# Side-chain substitutions in a minibinder against a polyketide cyclase

The target is a polyketide cyclase from Chloroflexota, possibly one domain of the full protein.

Target sequence: MRHFKHQQTTHASKATIWDIWRDVVHWPEWDIELEQATLPGDFVLGAFGTLKAKNSPEGRFEITELTEGESFTFIVRLPLSRLEIAHYFVDSEQTIFVHDVAFRGTLGWLFGMLLGQKYATALPHAMELIQHKAERWFIKPA

Starting binder sequence: SEDEEEELAAVALAAALFIARRMAQGLSFKTAVEQLARGFEEQGQLELAAKVLERLLRQSKDEEDRRDLRAEIRRVRRQIA

Predicted starting complex, target first:
């Protein structure tokens, strides 16, 4: 799979999901494949950060699209290719957030052939963890 | 399994670096992918060898190249059966 996405519904606000997305250093709390993530500067278009997955070298990501409170996309450069992850909302009364993943470039097909199913299978669970994190920010009624 | 999934990530990265290094040395994309397929075949990864050649065939427009690729794919896939 070179391109796949998952939609997750939540009772939390878009603003709460946005706050989780922009909080790069805490991405490993919901993306269990990550050991570490960093963003030294501001969460803005053109920013560079790092990702360290288990059993992999540390990678660098770049924010390539950002509309404050609405959407952002980052890429991870791979040999002759890139991993591209878009994050956005569906227009609806209840919050529906989307992670939209693609392997692009000359060798995007190679990464998709070997890794695409693994990533597609893992994506719903990661987004369920985002949902649970977002919904735990509310104090439960007594 | 997680061990198999970790191996696939390493294989994907190694294969991409293999192609990138050959192209940096002046080889065509076609030649680099064909050499990758031979490497997979030599390692006994016959299905991977066939799949990378089949991908190359889908992108090839030259009729002589397509004939050669089809013959090579048939040769590799006979070893799988």
């Amino acid at each position: 799979m070179r391109h796949f996405k998952h939609q997750q519904t939540t009772h939390a606000s878009k603003a709460t999901i946005w706050d989780i997305w922009r909080d790069v250093v805490h991405w490993p709390e919901w993306d269990i494949e990550l050991e570490q993530a960093t963003l030294p500067g501001d969460f803005v278009l053109g920013a560079f950060g790092t990702l360290k997955a288990k059993n992999s070298p540390e990678g660098r990501f770049e924010i390539t699209e950002l509309t404050e409170g609405e959407s952002f996309t980052f890429i991870v450069r791979l040999p002759l290719s890139r991993l591209e992850i878009a994050h956005y909302f569906v227009d609806s009364e209840q919050t529906i957030f989307v992670h939209d993943v693609a392997f692009r470039g000359t060798l995007g097909w190679l990464f998709g052939m070997l890794l695409g199913q693994k990533y597609a299978t893992a994506l719903p669970h990661a987004m369920e963890l985002i949902q649970h994190k977002a919904e735990r920010w509310f104090i439960k009624p007594a | 399994s997680e061990d198999e999934e970790e191996e696939l990530a390493a294989v994907a990265l190694a294969a991409a670096l293999f192609i990138a290094r050959r192209m940096a040395q002046g080889l065509s994309f076609k030649t680099a992918v064909e050499q990758l397929a031979r490497g997979f075949e030599e390692q006994g990864q016959l299905e991977l060898a066939a799949k990378v050649l089949e991908r190359l065939l889908r992108q090839s427009k030259d009729e002589e190249d397509r004939r050669d690729l089809r013959a090579e794919i048939r040769r590799v896939r006979r070893q799988i059966a």

All structures and effects described here are computed predictions, and none has been confirmed by experiment.

## Round 1: L8->I

The binder substitution L8->I ranks worse than the starting design and is dropped. In helix 1, L8 only grazes the target's L114 and L115, yet with isoleucine the model cannot place the binder reliably. Isoleucine branches next to the backbone and may suit this helix less well than leucine.

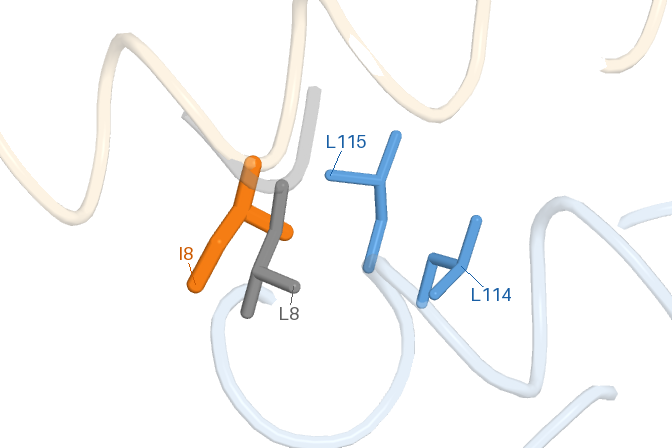
L8->I beside target L114 and L115, with the old side chain in gray, the new one in orange and target residues in blue. In every panel, a dashed line is a polar contact in that particular model; the discussion ignores those that don't recur across predictions.

## Round 2: I19->Y and K51->I

Together, I19->Y and K51->I make the design far less likely to bind, by the model. Binder I19 in helix 1 rests against target L107, and binder K51 in helix 3 against target M113. The variant has no dependable placement. Tyrosine may crowd the target loop, or isoleucine may lack lysine's reach, but the pair cannot be separated.

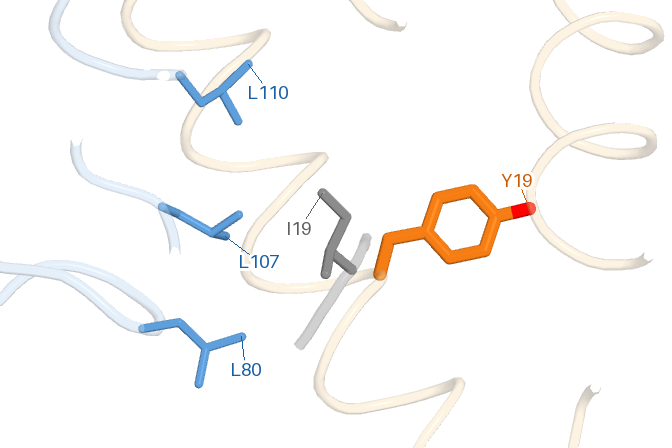
I19->Y laid onto the earlier pose, near target L80, L107 and L110.

## Round 3: R55->N

R55->N is predicted to be harmless but no help, so the starting design stays. In helix 3, the binder's arginine leans on target W109 and lies near another positive charge, target R2. Asparagine removes that charge pairing and still meets W109. Binder A15 gains contact with target L110, and binder V33 replaces V52 against target W109. Removing the likely repulsion is apparently not enough by itself.

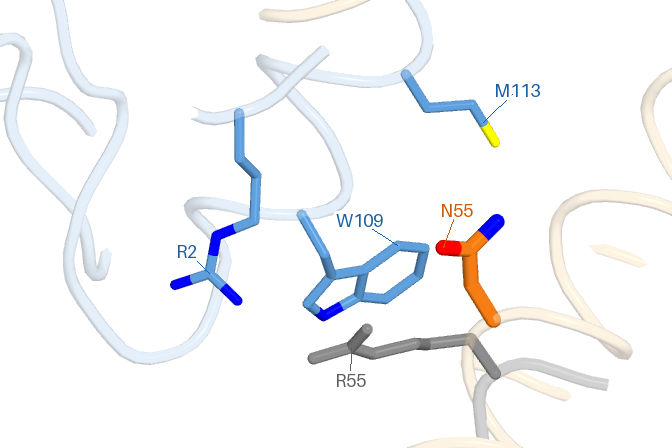
R55->N with target R2, W109 and M113.

## Round 4: E5->R and K51->Y

The pair E5->R and K51->Y is computed to be strongly unfavorable. Binder E5 and K51 originally touch target K118 and M113, respectively, and the variant's position is uncertain. Arginine would put a positive charge near the target's lysine, while tyrosine would put a bulky ring beside its methionine. Either could be responsible.

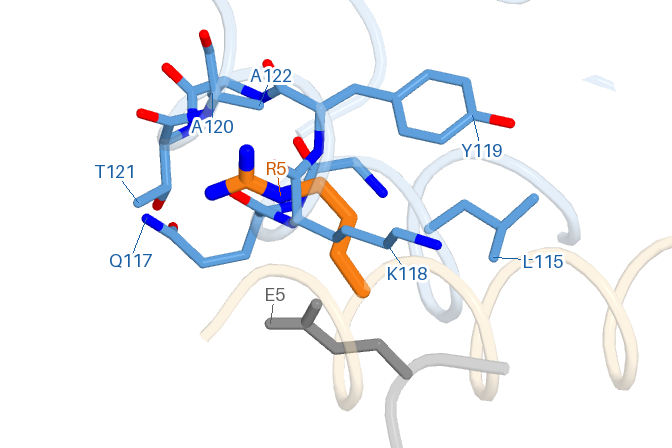
E5->R laid onto the earlier pose, beside the target stretch from L115 to A122, including K118.

## Round 5: L48->M

L48->M is predicted to destabilize the complex. Binder L48 in helix 3 sits against target L114, whereas the methionine variant settles into no trustworthy arrangement. Both side chains are hydrophobic, so leucine's branched, less flexible shape may be what matters.

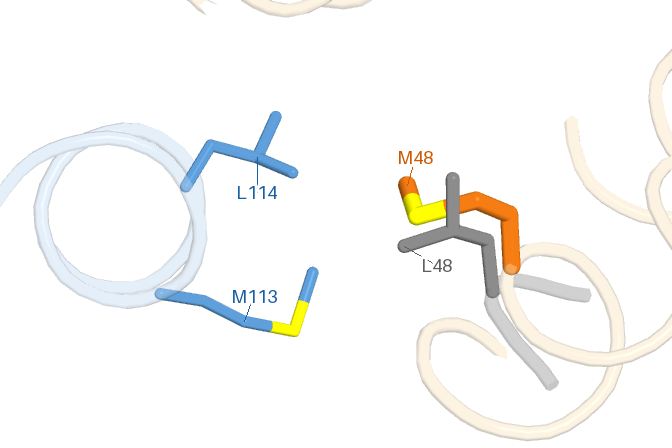
L48->M next to target M113 and L114.

## Round 6: R55->H

With R55->H, the design ranks far better and becomes the best design so far. Histidine keeps arginine's contact with target W109, adds a hydrogen bond to it, and ends the close approach of like charges at target R2. Elsewhere, binder F29 loses touch with target L107.

Asparagine also removes the charge, without benefit. The gain therefore probably depends on how histidine's small polar ring fits against the tryptophan.

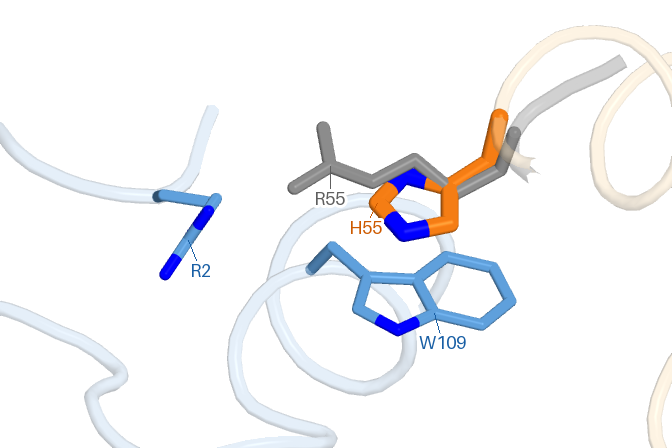
R55->H with target R2 and W109.

## Round 7: F29->L

Added to H55, F29->L is predicted to stabilize the complex greatly and is carried forward. In helix 2, binder F29 at this stage touches target T106 and W109, while leucine touches only T106. The smaller side chain may give W109 room to settle beside the binder's histidine. Losing a contact need not be a cost.

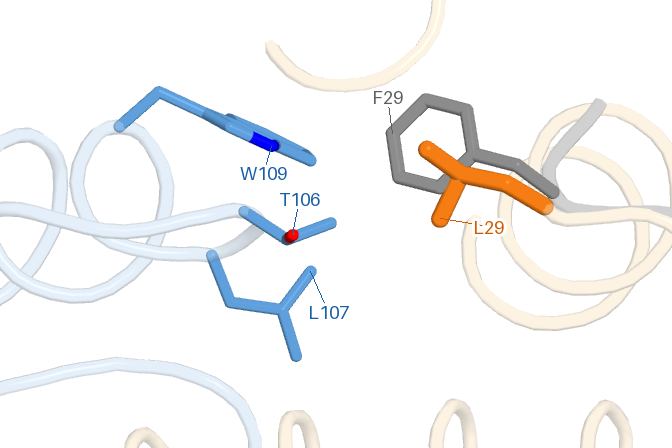
F29->L among target T106, L107 and W109.

## Round 8: L36->Q

L36->Q ranks about level with the best design so far and is not adopted. Binder L36 in helix 2 just brushes target L110, and glutamine makes no lasting contact with the target. That faint hydrophobic contact seems dispensable in this design.

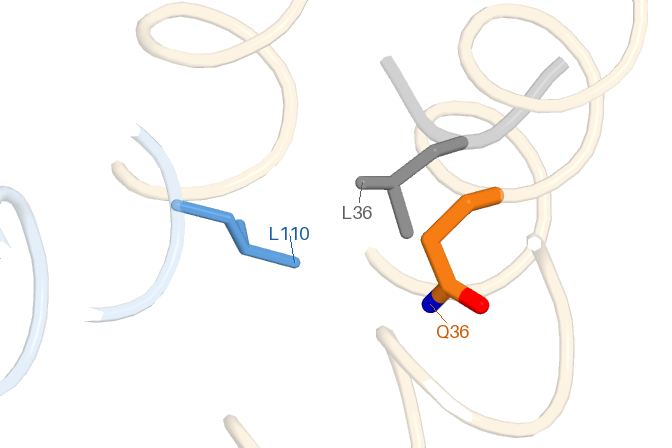
L36->Q near target L110.

## Round 9: E2->Q and K51->W

Combining E2->Q with K51->W is predicted to be very harmful. Binder position 2 has no persistent target contact with either residue. Tryptophan at position 51 keeps lysine's contact with target M113 and extends to target L114, which binder L48 no longer reaches. The large ring may displace a useful leucine contact, although an effect of E2->Q cannot be excluded.

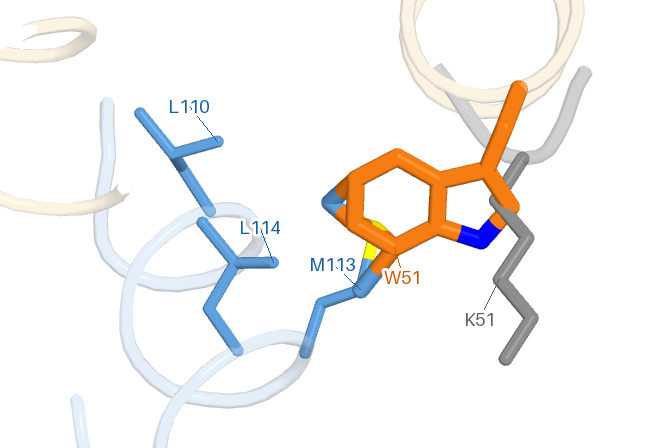
K51->W with target L110, M113 and L114.

## Round 10: L36->N

By the model, L36->N leaves the design far less likely to bind. Leucine's light contact with target L110 gives way to a complex with no reliable geometry. Since glutamine is tolerated here, polarity alone is a poor explanation. Asparagine is shorter and less suited to helices, so it may disturb the binder's helix 2.

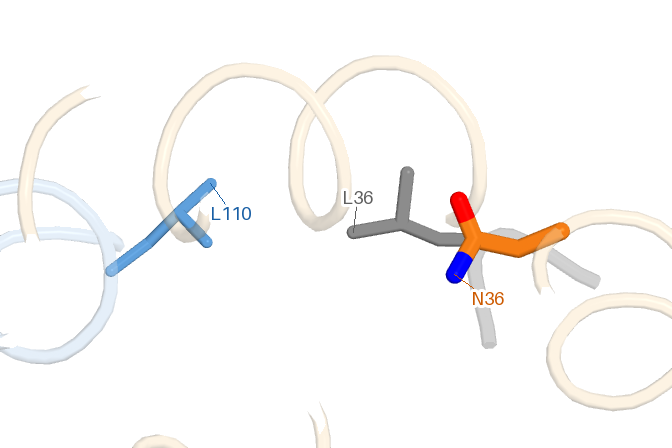
L36->N laid onto the earlier pose, near target L110.

## Round 11: E6->Q and H55->L

The variant with E6->Q and H55->L ranks far worse. Beforehand, binder E6 touches target N55, and binder H55 lies against target W109 and hydrogen-bonds to it. Afterward, the model finds no convincing placement. Leucine's side chain cannot form that bond, which is a plausible cause, but the charge lost at position 6 may also count.

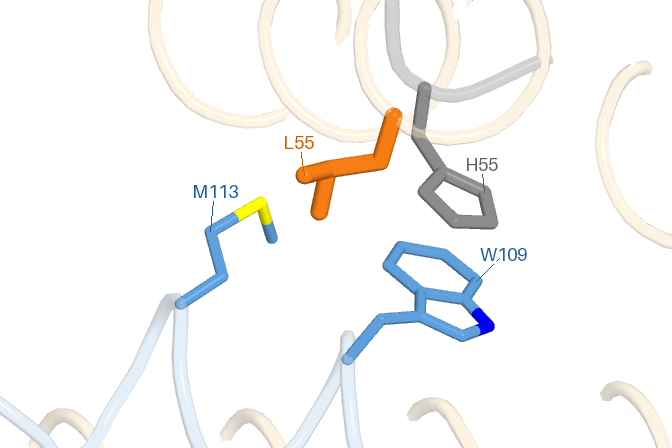
H55->L laid onto the earlier pose, beside target W109 and M113.

## Round 12: A9->P and I19->V

A9->P and I19->V together are computed to be favorable, and both join the best design so far. Binder A9 hardly reaches target L115, while proline sits firmly against it. Valine preserves isoleucine's contact with target L107. Elsewhere, binder L36 now presses on target L110, and binder E6 trades its packing against target N55 for a backbone hydrogen bond.

Proline usually disrupts helices, but here it may adjust the early part of helix 1 to fit the target. Neither substitution is tested alone, so the credit belongs to the pair.

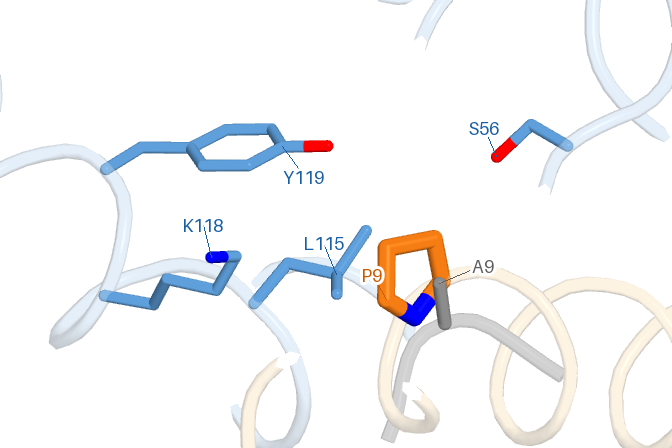
A9->P with target S56, L115, K118 and Y119.

## Round 13: L8->T and V52->A

L8->T with V52->A is predicted to destabilize the complex severely. Binder L8 skims target L114 and L115, and binder V52 now meets target M113. The variant cannot be positioned with confidence. Both substitutions remove hydrophobic bulk, which could weaken the interface or the binder's own fold.

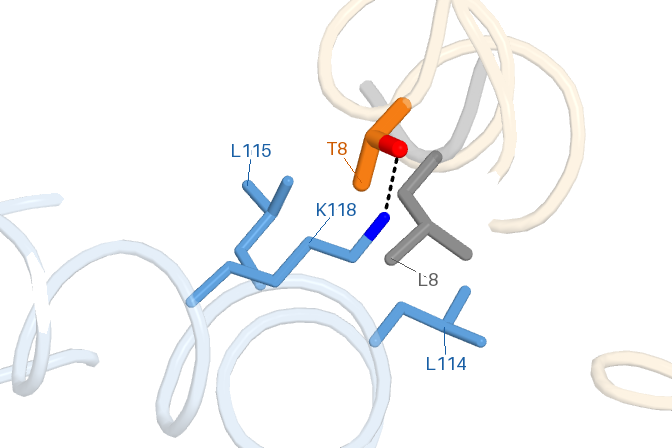
L8->T near target L114, L115 and K118.

## Round 14: E5->K and H55->Y

Making E5->K and H55->Y together is predicted to be harmful. Binder E5 has only slight contact with target K118, while lysine forms a backbone hydrogen bond with it. Tyrosine, like histidine, lies against target W109. These contacts do not explain the decline, though neighboring positive charges or the larger ring might.

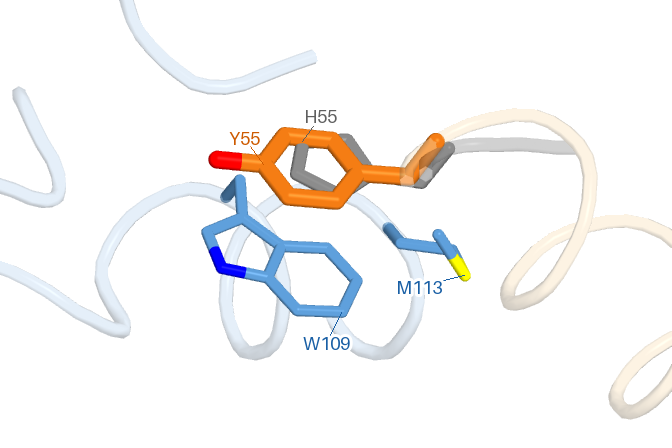
H55->Y beside target W109 and M113.

## Round 15: L8->H

L8->H is computed to be highly unfavorable. Leucine lightly touches target L114 and L115, and histidine keeps only the L115 contact. Binder H55 gains target M113, and binder L56 and Q59 gain target W109. Meanwhile, binder E6 loses its hydrogen bond to target N55, and binder L29 and L48 part from target T106 and L114. A residue with little direct contact thus seems able to influence how the whole binder sits.

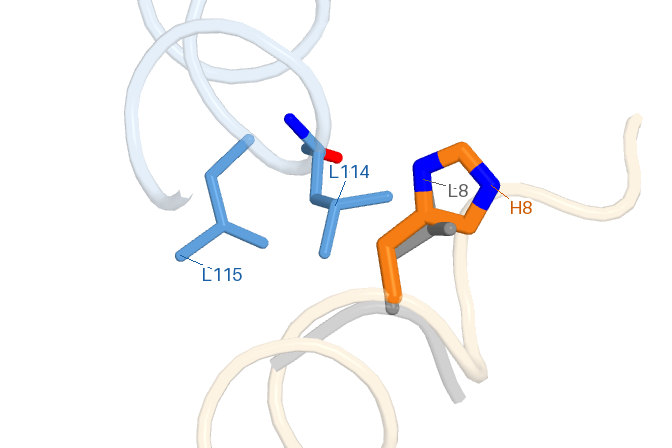
L8->H with target L114 and L115.

## Round 16: A16->V

A16->V ranks far worse. In helix 1, binder A16 nestles against target P79 and F111, and valine reaches target L107 and L110 as well. Binder H55 and Q59 pick up target M113 and W109, but binder L29 and L48 again lose target T106 and L114. Valine probably overfills a space suited to alanine, prying other contacts apart.

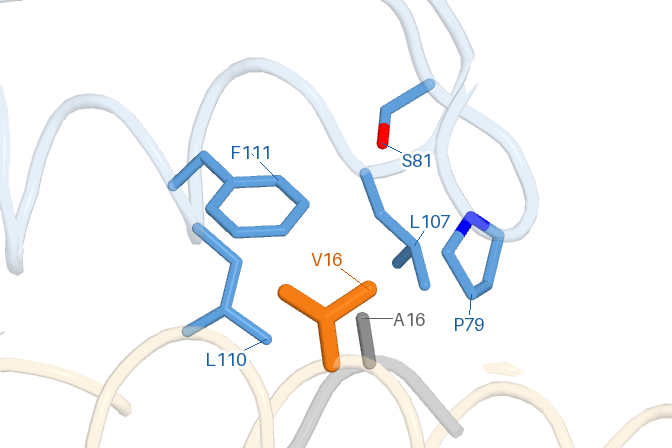
A16->V among target P79, S81, L107, L110 and F111.

## Round 17: L17->V

L17->V is computed to be neutral, and leucine stays. Binder L17 in helix 1 rests on target P79, which the shorter valine scarcely reaches. Close packing appears less important here than at the neighboring position 16.

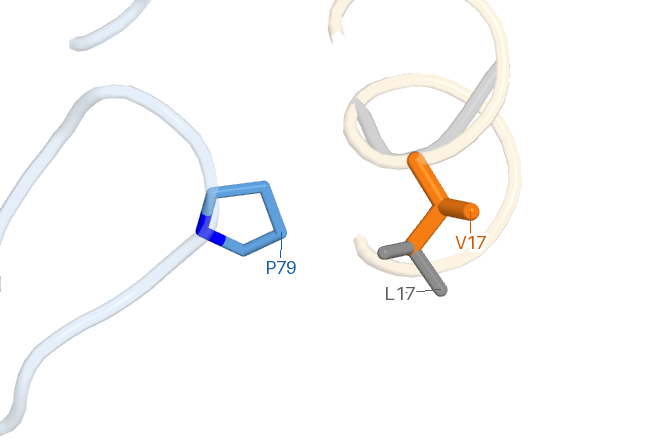
L17->V next to target P79.

## Round 18: E6->R

With E6->R, the design is less likely to bind, by the model. The backbone hydrogen bond with target N55 survives. Binder H55 gains target M113, and binder L56 and Q59 gain target W109, while binder L29 and L48 lose target T106 and L114. As in rounds 15 and 16, new contacts farther along helix 3 do not seem to make up for those losses.

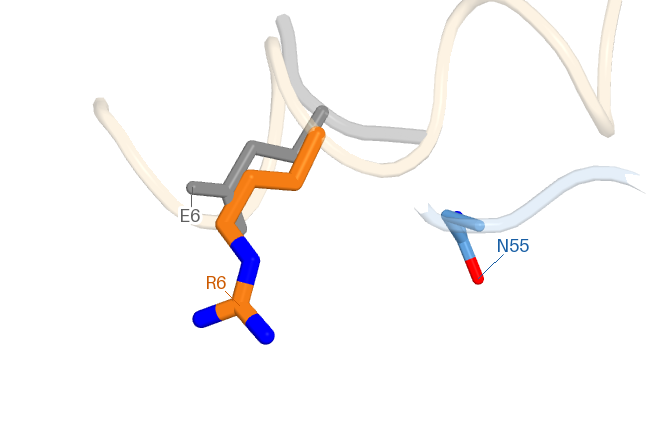
E6->R beside target N55.

## Round 19: H55->Y

On its own, H55->Y is predicted to be very harmful. Binder H55 rests against target W109, but tyrosine holds no consistent target contact and the binder shifts position. The larger ring may not fit this site. The milder decline in round 14 suggests that its cost depends on the rest of the sequence.

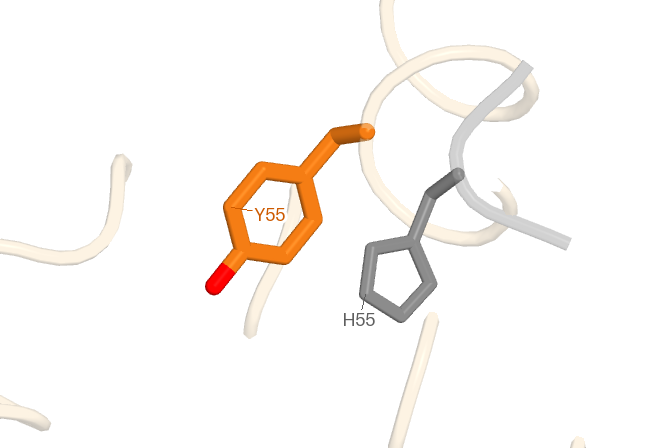
H55->Y with the old binder laid onto the new pose, where no target residue is close enough to be drawn.

## The final design

The best design overall comes from round 12 and carries A9->P, I19->V, F29->L and R55->H. It ranks far better than the start, and its interface is predicted with confidence.

Final binder sequence: SEDEEEELPAVALAAALFVARRMAQGLSLKTAVEQLARGFEEQGQLELAAKVLEHLLRQSKDEEDRRDLRAEIRRVRRQIA

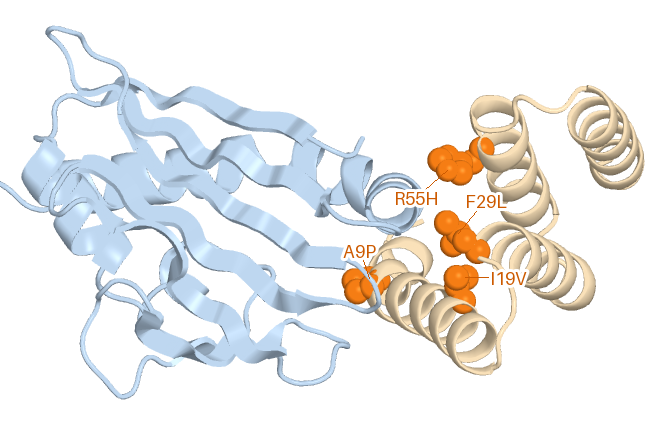
The whole final complex, with the target in pale blue, the binder in pale orange and the side chains that differ from the start as orange spheres.

## What this target wants from a binder

The predictions favor a largely hydrophobic face of small and medium side chains. On binder helix 1, P9 meets target L115, and A12 meets target F111, L114 and L115. Binder L13, A16, L17 and A20 cover the target loop at P79 and L80, while binder V19 meets target L107. Position 16 favors alanine over valine, whereas position 17 accepts leucine or valine. Binder E6 makes a backbone hydrogen bond with target N55 and is preferred to arginine.

On helix 2, binder L29, V33 and L36 meet target T106, W109 and L110, with leucine strongly preferred to phenylalanine at position 29. On helix 3, binder L48 meets target L114, and binder K51 and V52 meet target M113. Against target W109, histidine is the best residue tried at binder position 55, although its earlier hydrogen bond is absent from the final model.

The predictions argue against replacing binder L8, despite its slight contact, and against asparagine at 36, methionine at 48 or tyrosine at 55. Every variant that replaces binder K51 also ranks far worse, though each includes a second substitution. Overall, the predictions favor compact side chains that fit closely and leave the surrounding contacts intact.